# Designing a nanobody against the fungal 10 kDa heat shock protein

A lysine projects from a helix near the start of the target chain, offering a positive charge on a long, greasy stalk. Beside it lie hydrophobic side chains and strands bearing an arginine and a glutamate. This is the site our nanobody (VHH) faces on the mitochondrial 10 kDa heat shock protein from Dikarya.

Target sequence: MSTALKSIKSLAPLLDRVLVQRIKAETRTAAGIYLPESSVKELNEARVLAVGPGGLDKDGKRVSCGVQAGDKVLIPQYGGSPVKVGEEEYTLFRDHDILAKINE

Starting nanobody: QVQLAETGGGLVQPGGARTLSCAASESISRIIVMGWYRQAPGKPRELVAEILNGGSTIYGDSLKGRFTISRDNAANTVNLQMNNLAPEDTALYYCNAWTYYGSEGVDYWGQGTQVTVSS

Structure prediction before any mutation:
Amino acid sequence: MSTALKSIKSLAPLLDRVLVQRIKAETRTAAGIYLPESSVKELNEARVLAVGPGGLDKDGKRVSCGVQAGDKVLIPQYGGSPVKVGEEEYTLFRDHDILAKINE
Amino acid sequence: QVQLAETGGGLVQPGGARTLSCAASESISRIIVMGWYRQAPGKPRELVAEILNGGSTIYGDSLKGRFTISRDNAANTVNLQMNNLAPEDTALYYCNAWTYYGSEGVDYWGQGTQVTVSS
Repeated sequence: MSTALKSIKSLAPLLDRVLVQRIKAETRTAAGIYLPESSVKELNEARVLAVGPGGLDKDGKRVSCGVQAGDKVLIPQYGGSPVKVGEEEYTLFRDHDILAKINE
Repeated sequence: QVQLAETGGGLVQPGGARTLSCAASESISRIIVMGWYRQAPGKPRELVAEILNGGSTIYGDSLKGRFTISRDNAANTVNLQMNNLAPEDTALYYCNAWTYYGSEGVDYWGQGTQVTVSS
């Protein structure tokens, strides 16, 4: 189920939610040859844009997310809650559903 | 803290063109929304254009398609091409950046660059 917003500025991730944007595959080779859109595969890599304040443990204590804004991450092929703003698509994941941080 | 520096302002004749540029202290690829606002004397600040990190653009209603915003990731700038300028375009033009700090969005503003269209 996707949510359409007029502006990304009205969105703040709650608890342990992490807002990401998928990194699009290049549509052109290193030599500048244009690839048809049908040959572009959806990547499971994303950039973290925002992190919530963290979830609560069983004692009600705040537990920070394992990633931070700016991180490159590996996400599941499916899942997450899509959010659309104009032509842009973003996705909310729970912190624990993010598969890995990709060190750059 | 994102710091923004505008360039490209100045005096221009009616019908002329001008490009404003905004340099950011951080990589613009990590800033979600960048844009231009303007403020004429005695008037509220108004949106000119915004560009999202994925490339989508939004323009203010009064521009009649004369302005184009773009990102230049290599130069780390956001540019505003202004064409067919008229005296009503005279204003102080501000660069704006919006991104999250933690879970909360924060706006950053430049000091502005003056564009004056003399009749």

All structures and binding changes here come from computation, not from observation. Residues are numbered sequentially along each chain, without an antibody numbering scheme. Each variant changes the nanobody and is compared with the baseline, the best design so far.

At the start, the nanobody's Glu50 and Asp107 form salt bridges with that lysine, Lys9, while its Val33 and Trp98 pack against it. In CDR2, Gly54, Gly55 and Ser56 hydrogen-bond through the backbone with the target's Glu88. In CDR3, Tyr100 lies against the target's Leu11, Pro13, Leu19 and Ala50.

## 1. Positions 52, 100 and 103

Leu52Arg, Tyr100His and Ser103Ala together are predicted to weaken binding greatly. No reliable pose emerges, so only the old contacts can guide us. In CDR2, Leu52 packs against the target's Glu88. In CDR3, Tyr100 hydrogen-bonds to the backbone of the target's Ile8 and Leu11, and Ser103 pairs backbones with its Val51. The shorter histidine may fail to reproduce the tyrosine's reach.

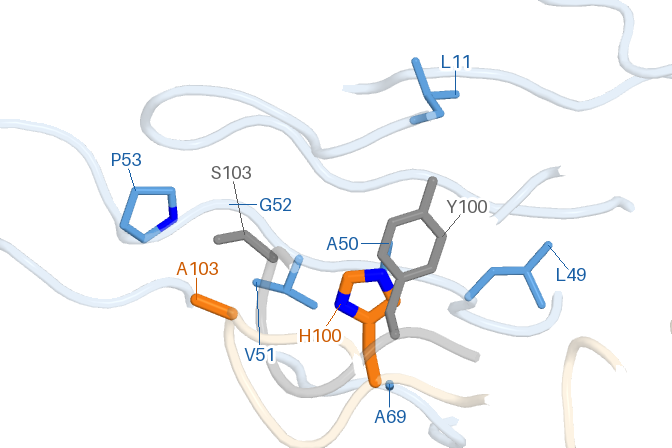
Tyr100His and Ser103Ala near the target's Leu11, Ala50, Val51 and Gly52, with old side chains gray, new ones orange and target residues blue. Throughout, dashed lines are the polar contacts of just the one model drawn; some don't hold up in repeat predictions, and the text doesn't count them.

## 2. Positions 30, 54 and 100

With Arg30Gln, Gly54Tyr and Tyr100His, the nanobody is expected to be a weaker binder. The pose shifts. Gln30 removes a CDR1 charge near the target's like-charged Arg47, and Tyr54 packs on that arginine instead of bonding to Glu88. His100 touches the target's Ala50, Val51 and Ala69 but lacks the tyrosine's hydrogen bonds. The lost bonds may outweigh the relieved repulsion.

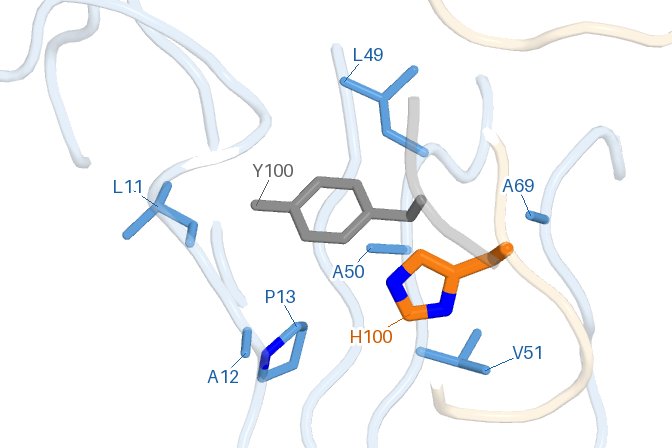
Tyr100His beside the target's Leu11, Pro13, Ala50, Val51 and Ala69.

## 3. Positions 32, 100 and 107

The combination of Ile32Leu, Tyr100Arg and Asp107Phe is predicted to be severely damaging, and its placement is uncertain. In the baseline, Ile32 of CDR1 rests on the target's Ile8 and Leu49. Arginine at 100 brings charge to a largely nonpolar patch, and phenylalanine at 107 cannot form a salt bridge with the target's Lys9. Either could be costly.

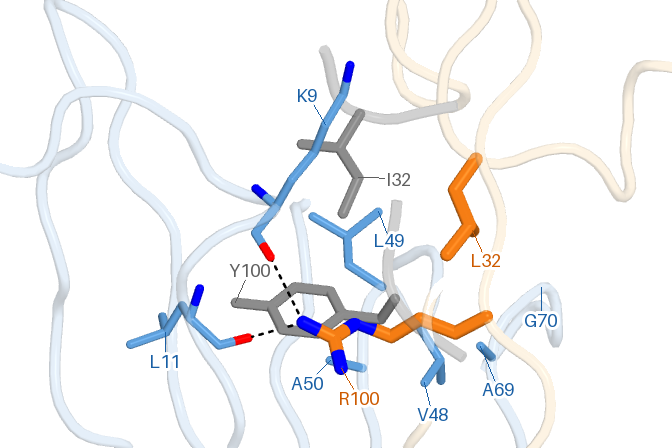
Tyr100Arg and Ile32Leu with the target's Lys9, Leu11, Leu49 and Ala50.

## 4. Positions 54, 55 and 56

Gly54Ala, Gly55Leu and Ser56Gly are predicted to destabilize the complex strongly. The model finds no dependable arrangement. All three original residues bond with the target's Glu88. Glycine allows backbone angles that other residues resist, so replacing both may distort the turn, while Gly56 gives up the serine hydroxyl.

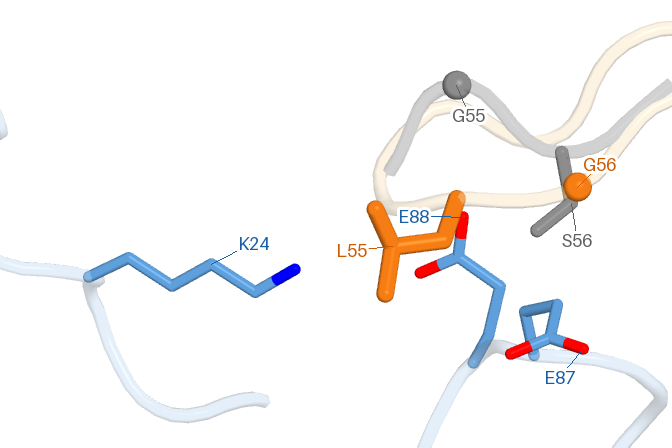
Ser56Gly and Gly55Leu, laid onto the earlier pose, near the target's Lys24, Glu87 and Glu88.

## 5. Positions 29 and 58

Ser29Asp with Ile58Arg is predicted to be advantageous. Position 29 in CDR1 makes no lasting contact before or after, and Arg58 in CDR2 only grazes the target's Lys6 and Ser7, which Ile58 did not steadily reach. Ser56 gains a hydrogen bond to the backbone of the target's Glu87, while Ile32 leaves the target's Ile8. These small differences do not clearly explain the gain. Both changes enter the baseline.

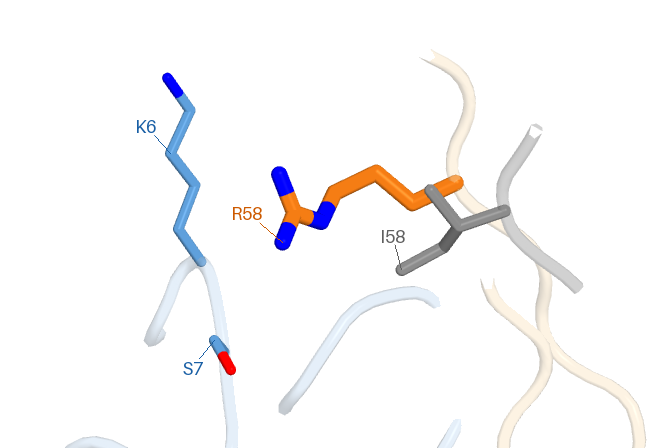
Ile58Arg next to the target's Lys6 and Ser7.

## 6. Positions 50 and 52

A much weaker binder is expected from Glu50Phe and Leu52Arg. Glu50, which in this baseline only brushes the target's Lys6 and Ser7, gives way to a ring with no stable partner. Arg52 keeps the leucine's contact with the target's Glu88 but loses Val85, and forms no salt bridge. The nanobody's Val33 and Asn96 also let go of the target's Lys9, suggesting that the damage spreads beyond CDR2.

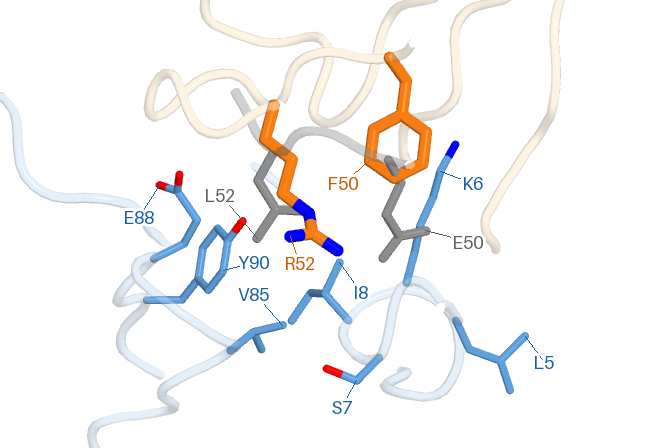
Leu52Arg and Glu50Phe among the target's Lys6, Ser7, Val85 and Glu88.

## 7. Positions 55, 98 and 102

Gly55Gln, Trp98Tyr and Gly102Phe are predicted to weaken binding sharply, with no trustworthy pose. Trp98 covers the target's Ile8 and Lys9, and tyrosine offers a smaller ring. Gly55 bonds with the target's Glu88 and Gly102 skims its Ala50 and Val51, so added side chains could strain or crowd either loop.

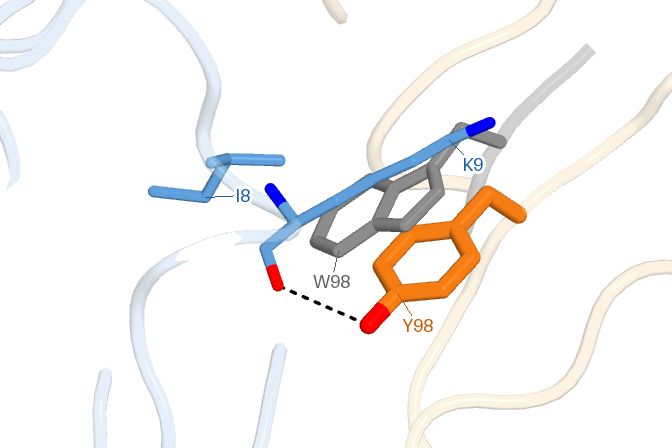
Trp98Tyr against the target's Ile8 and Lys9.

## 8. Positions 54, 56 and 58

Gly54Leu, Ser56Thr and Arg58Ile are predicted to be highly damaging. The resulting complex is too uncertain to read. The first two changes add bulk where CDR2 hydrogen-bonds with the target's Glu87 and Glu88, and the third withdraws the arginine near its Lys6 and Ser7. Their effects cannot be separated here.

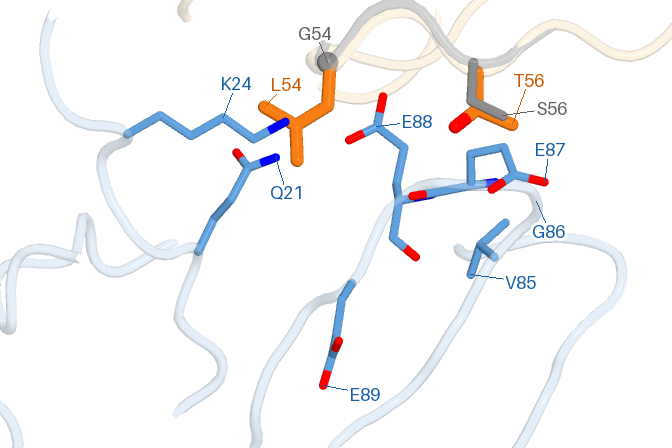
Ser56Thr and Gly54Leu, laid onto the earlier pose, near the target's Gln21, Glu87 and Glu88.

## 9. Positions 54, 56 and 103

Gly54Leu, Ser56Thr and Ser103Gly are predicted to stabilize the complex greatly. The nanobody settles into a different pose. Leu54 exchanges the backbone bond with the target's Glu88 for packing on Gln21, Ile23 and Arg47, whose carbon-rich portions suit a leucine. Thr56 hydrogen-bonds to the target's Gln21 and still leans on Glu88. Gly103 just grazes the target's Val51, where serine had packed on Gly52. Meanwhile, the nanobody's Arg30 gains a salt bridge with the target's Asp71.

Variant 8 shares the first two changes, so their value evidently depends on context: keeping Arg58, introducing Gly103, or both. All three changes are carried forward.

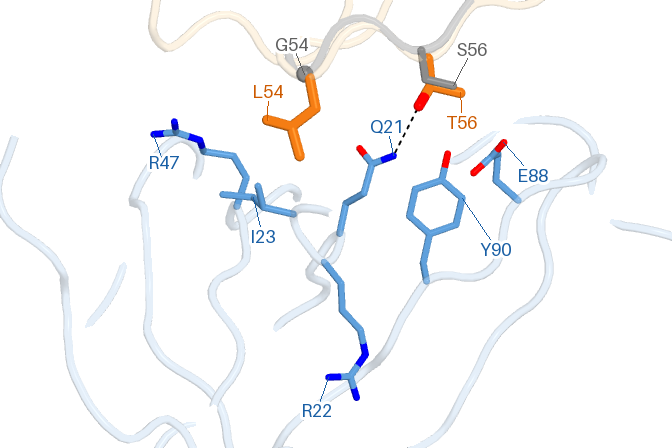
Ser56Thr and Gly54Leu, with the old binder laid onto the new pose, beside the target's Gln21, Ile23, Arg47 and Glu88.

## 10. Positions 52, 56 and 100

Leu52Met, Thr56Ala and Tyr100Leu are predicted to weaken binding. Met52 retains the leucine's present partners, the target's Ile8 and Tyr90, and adds Leu49. However, Ala56 cannot hydrogen-bond to the target's Gln21. Leu100 keeps the target's Ala12 but loses Pro13, Ala50 and Val51, suggesting that this patch prefers a broad ring.

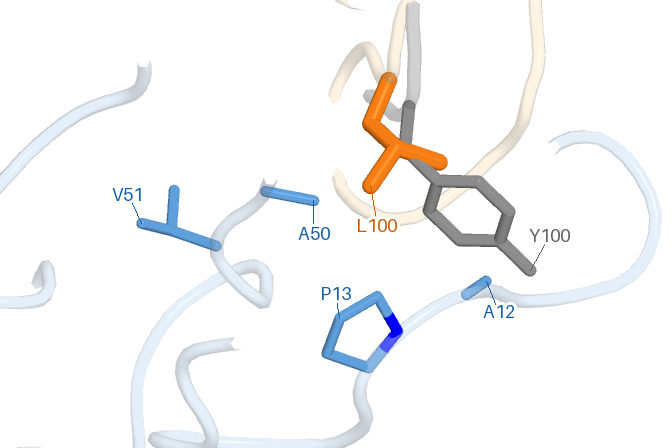
Tyr100Leu, with the old binder laid onto the new pose, near the target's Ala12, Pro13, Ala50 and Val51.

## 11. Positions 98 and 103

Pairing Trp98Leu with Gly103Lys is expected to give a far weaker binder, for which no convincing pose appears. Leucine lacks the flat face that tryptophan lays against the target's Lys9. Lysine at 103 adds length and charge where glycine sits beside the target's Val51.

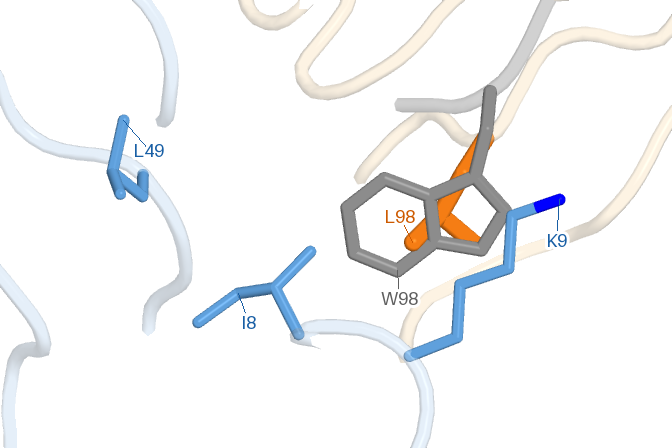
Trp98Leu with the target's Ile8, Lys9 and Leu49.

## 12. Positions 32, 56 and 58

Ile32Leu, Thr56Ala and Arg58Thr are predicted to destabilize the complex severely, leaving the pose unresolved. Leucine moves the branch point of a side chain packed on the target's Leu49 and Ala69. Alanine removes the hydroxyl that bonds to its Gln21. Threonine is probably too short to replace Arg58, which now packs on the target's Lys6 and hydrogen-bonds to its backbone.

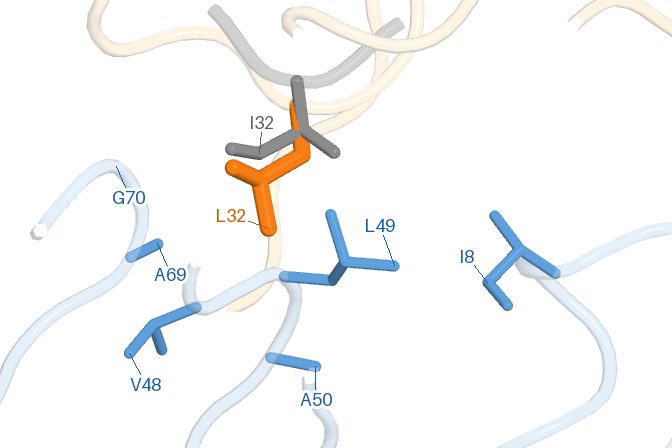
Ile32Leu near the target's Ile8, Leu49 and Ala69.

## 13. Positions 56 and 103

Binding is predicted to weaken greatly with Thr56Ser and Gly103Arg. Ser56 keeps a hydroxyl, yet loses the target's Gln21 and returns to a backbone bond with Glu88. Arg103 packs on the target's Pro53 instead of grazing Val51, and Arg30 loses its salt bridge with the target's Asp71. Either change may undo the arrangement reached in variant 9.

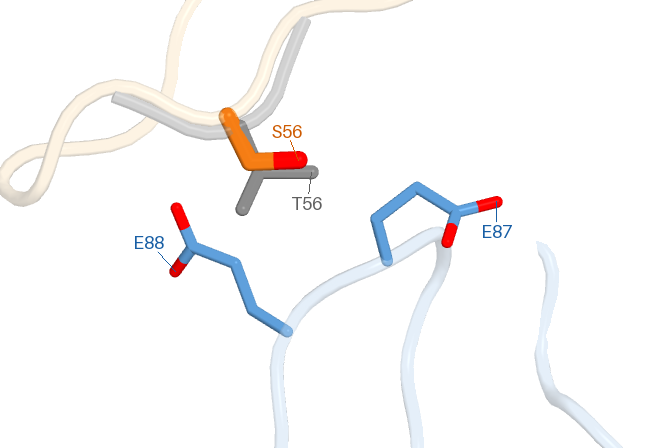
Thr56Ser, with the old binder laid onto the new pose, beside the target's Glu87 and Glu88.

## 14. Positions 33, 53 and 96

Val33Ile, Asn53His and Asn96Arg are predicted to be very damaging. The nanobody cannot be placed with confidence. Isoleucine enlarges a residue already touching the target's Ile8 and Lys9, and histidine adds a ring near its Arg47. Arginine at 96 replaces a hydrogen-bond partner of the target's Lys9 with a like charge, a plausible source of repulsion.

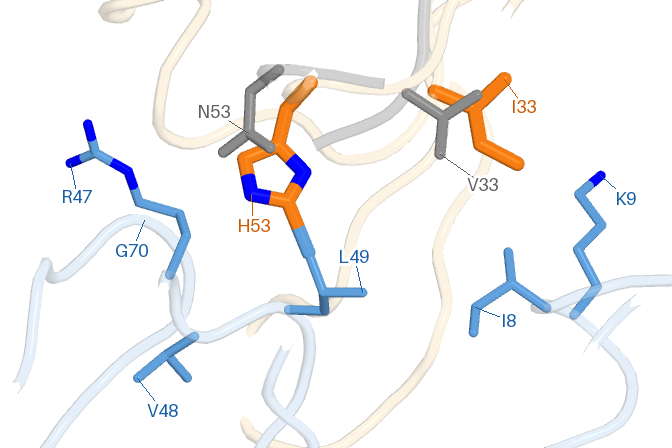
Val33Ile and Asn53His with the target's Ile8, Lys9, Arg47 and Leu49.

## 15. Positions 30, 32 and 58

With Arg30Trp, Ile32Leu and Arg58Trp, a much weaker binder is expected, and no clear pose forms. Tryptophan cannot reproduce Arg30's salt bridge with the target's Asp71, and its rigid ring may not follow Arg58 to the target's Lys6. Ile32Leu again alters the contact with the target's Leu49 and Ala69, but it never appears alone, so its share is unknown.

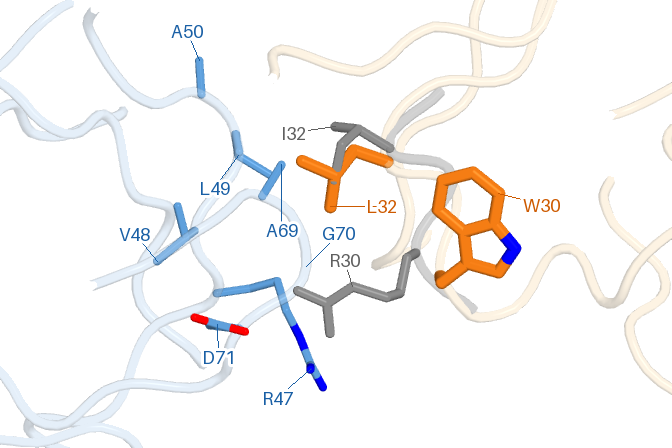
Ile32Leu and Arg30Trp near the target's Leu49, Ala69 and Asp71.

## 16. Positions 28, 53 and 106

Ile28Ser, Asn53Leu and Val106Asn are predicted to strengthen binding. Positions 28 in CDR1 and 106 in CDR3 become polar and remain without steady target contacts. Leu53 packs on the target's Arg47, which asparagine only brushed, plausibly using the arginine's carbon chain. Glu50 gains a hydrogen bond to the target's Ser7, while Tyr100 loses its contact with the target's Pro13. No change is isolated, and all three join the baseline.

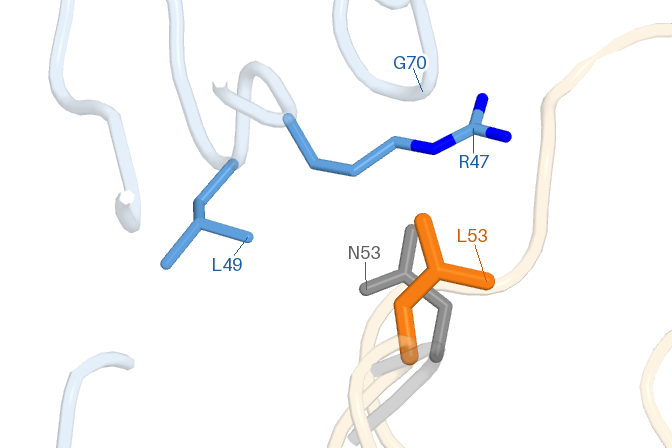
Asn53Leu beside the target's Arg47, Leu49 and Gly70.

## 17. Positions 53, 54 and 107

Leu53Pro, Leu54Ile and Asp107Leu are predicted to destabilize the complex markedly. Pro53 and Ile54 keep their predecessors' packing partners, though both restrict the backbone. Leu107 loses the salt bridge with the target's Lys9, and Asn96 loses its hydrogen bond to it. Glu50 switches from the target's Ser7 to a salt bridge with Lys9, apparently without making up the loss.

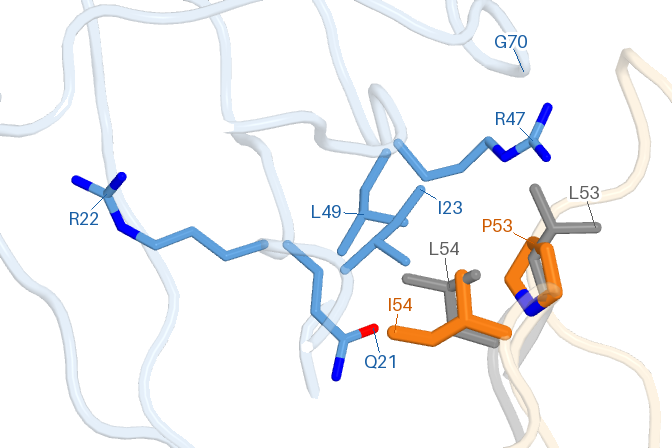
Leu54Ile and Leu53Pro against the target's Gln21, Ile23 and Arg47.

## What the target asks of a binder

The best design is variant 16, expected to be a much stronger binder than the starting nanobody, with a confidently modelled interface. It carries Ile28Ser, Ser29Asp, Asn53Leu, Gly54Leu, Ser56Thr, Ile58Arg, Ser103Gly and Val106Asn.

Final nanobody: QVQLAETGGGLVQPGGARTLSCAASESSDRIIVMGWYRQAPGKPRELVAEILLLGTTRYGDSLKGRFTISRDNAANTVNLQMNNLAPEDTALYYCNAWTYYGGEGNDYWGQGTQVTVSS

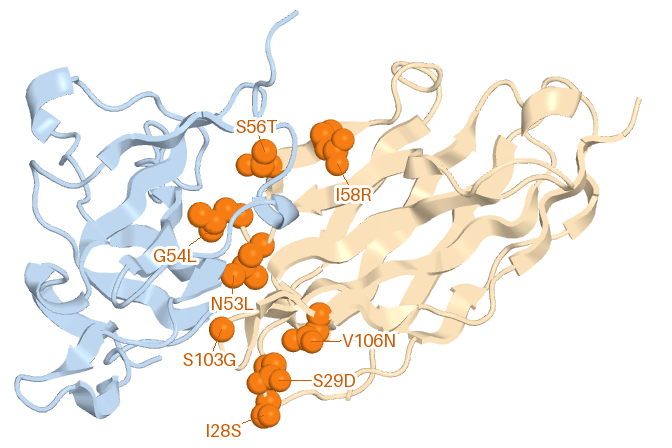
The final complex, with the target pale blue, the binder pale orange and side chains that differ from the start as orange spheres.

Because changes always come in groups, the preferences at single positions are inferences. The predictions favor surrounding the target's Lys9 with an acid at binder position 107, hydrogen-bond partners at 96 and framework position 37, and packing from Val33 and Trp98. They also favor hydrophobic cover: Ile32 on the target's Leu49 and Ala69, and Tyr100 on its Ala12, Ala50 and Val51.

In CDR2, the favored side chains are leucines at 52, 53 and 54, which together cover the target's Ile8, Tyr90, Arg47, Gln21 and Ile23. The binder's Thr56, Glu50 and Arg58 add hydrogen bonds to the target's Gln21, Ser7 and Lys6 backbone, respectively.

The predictions argue against removing the binder's acid at 107, placing a positive charge at 96, shrinking the rings at 98 and 100, or putting a long basic side chain at 52 or 103.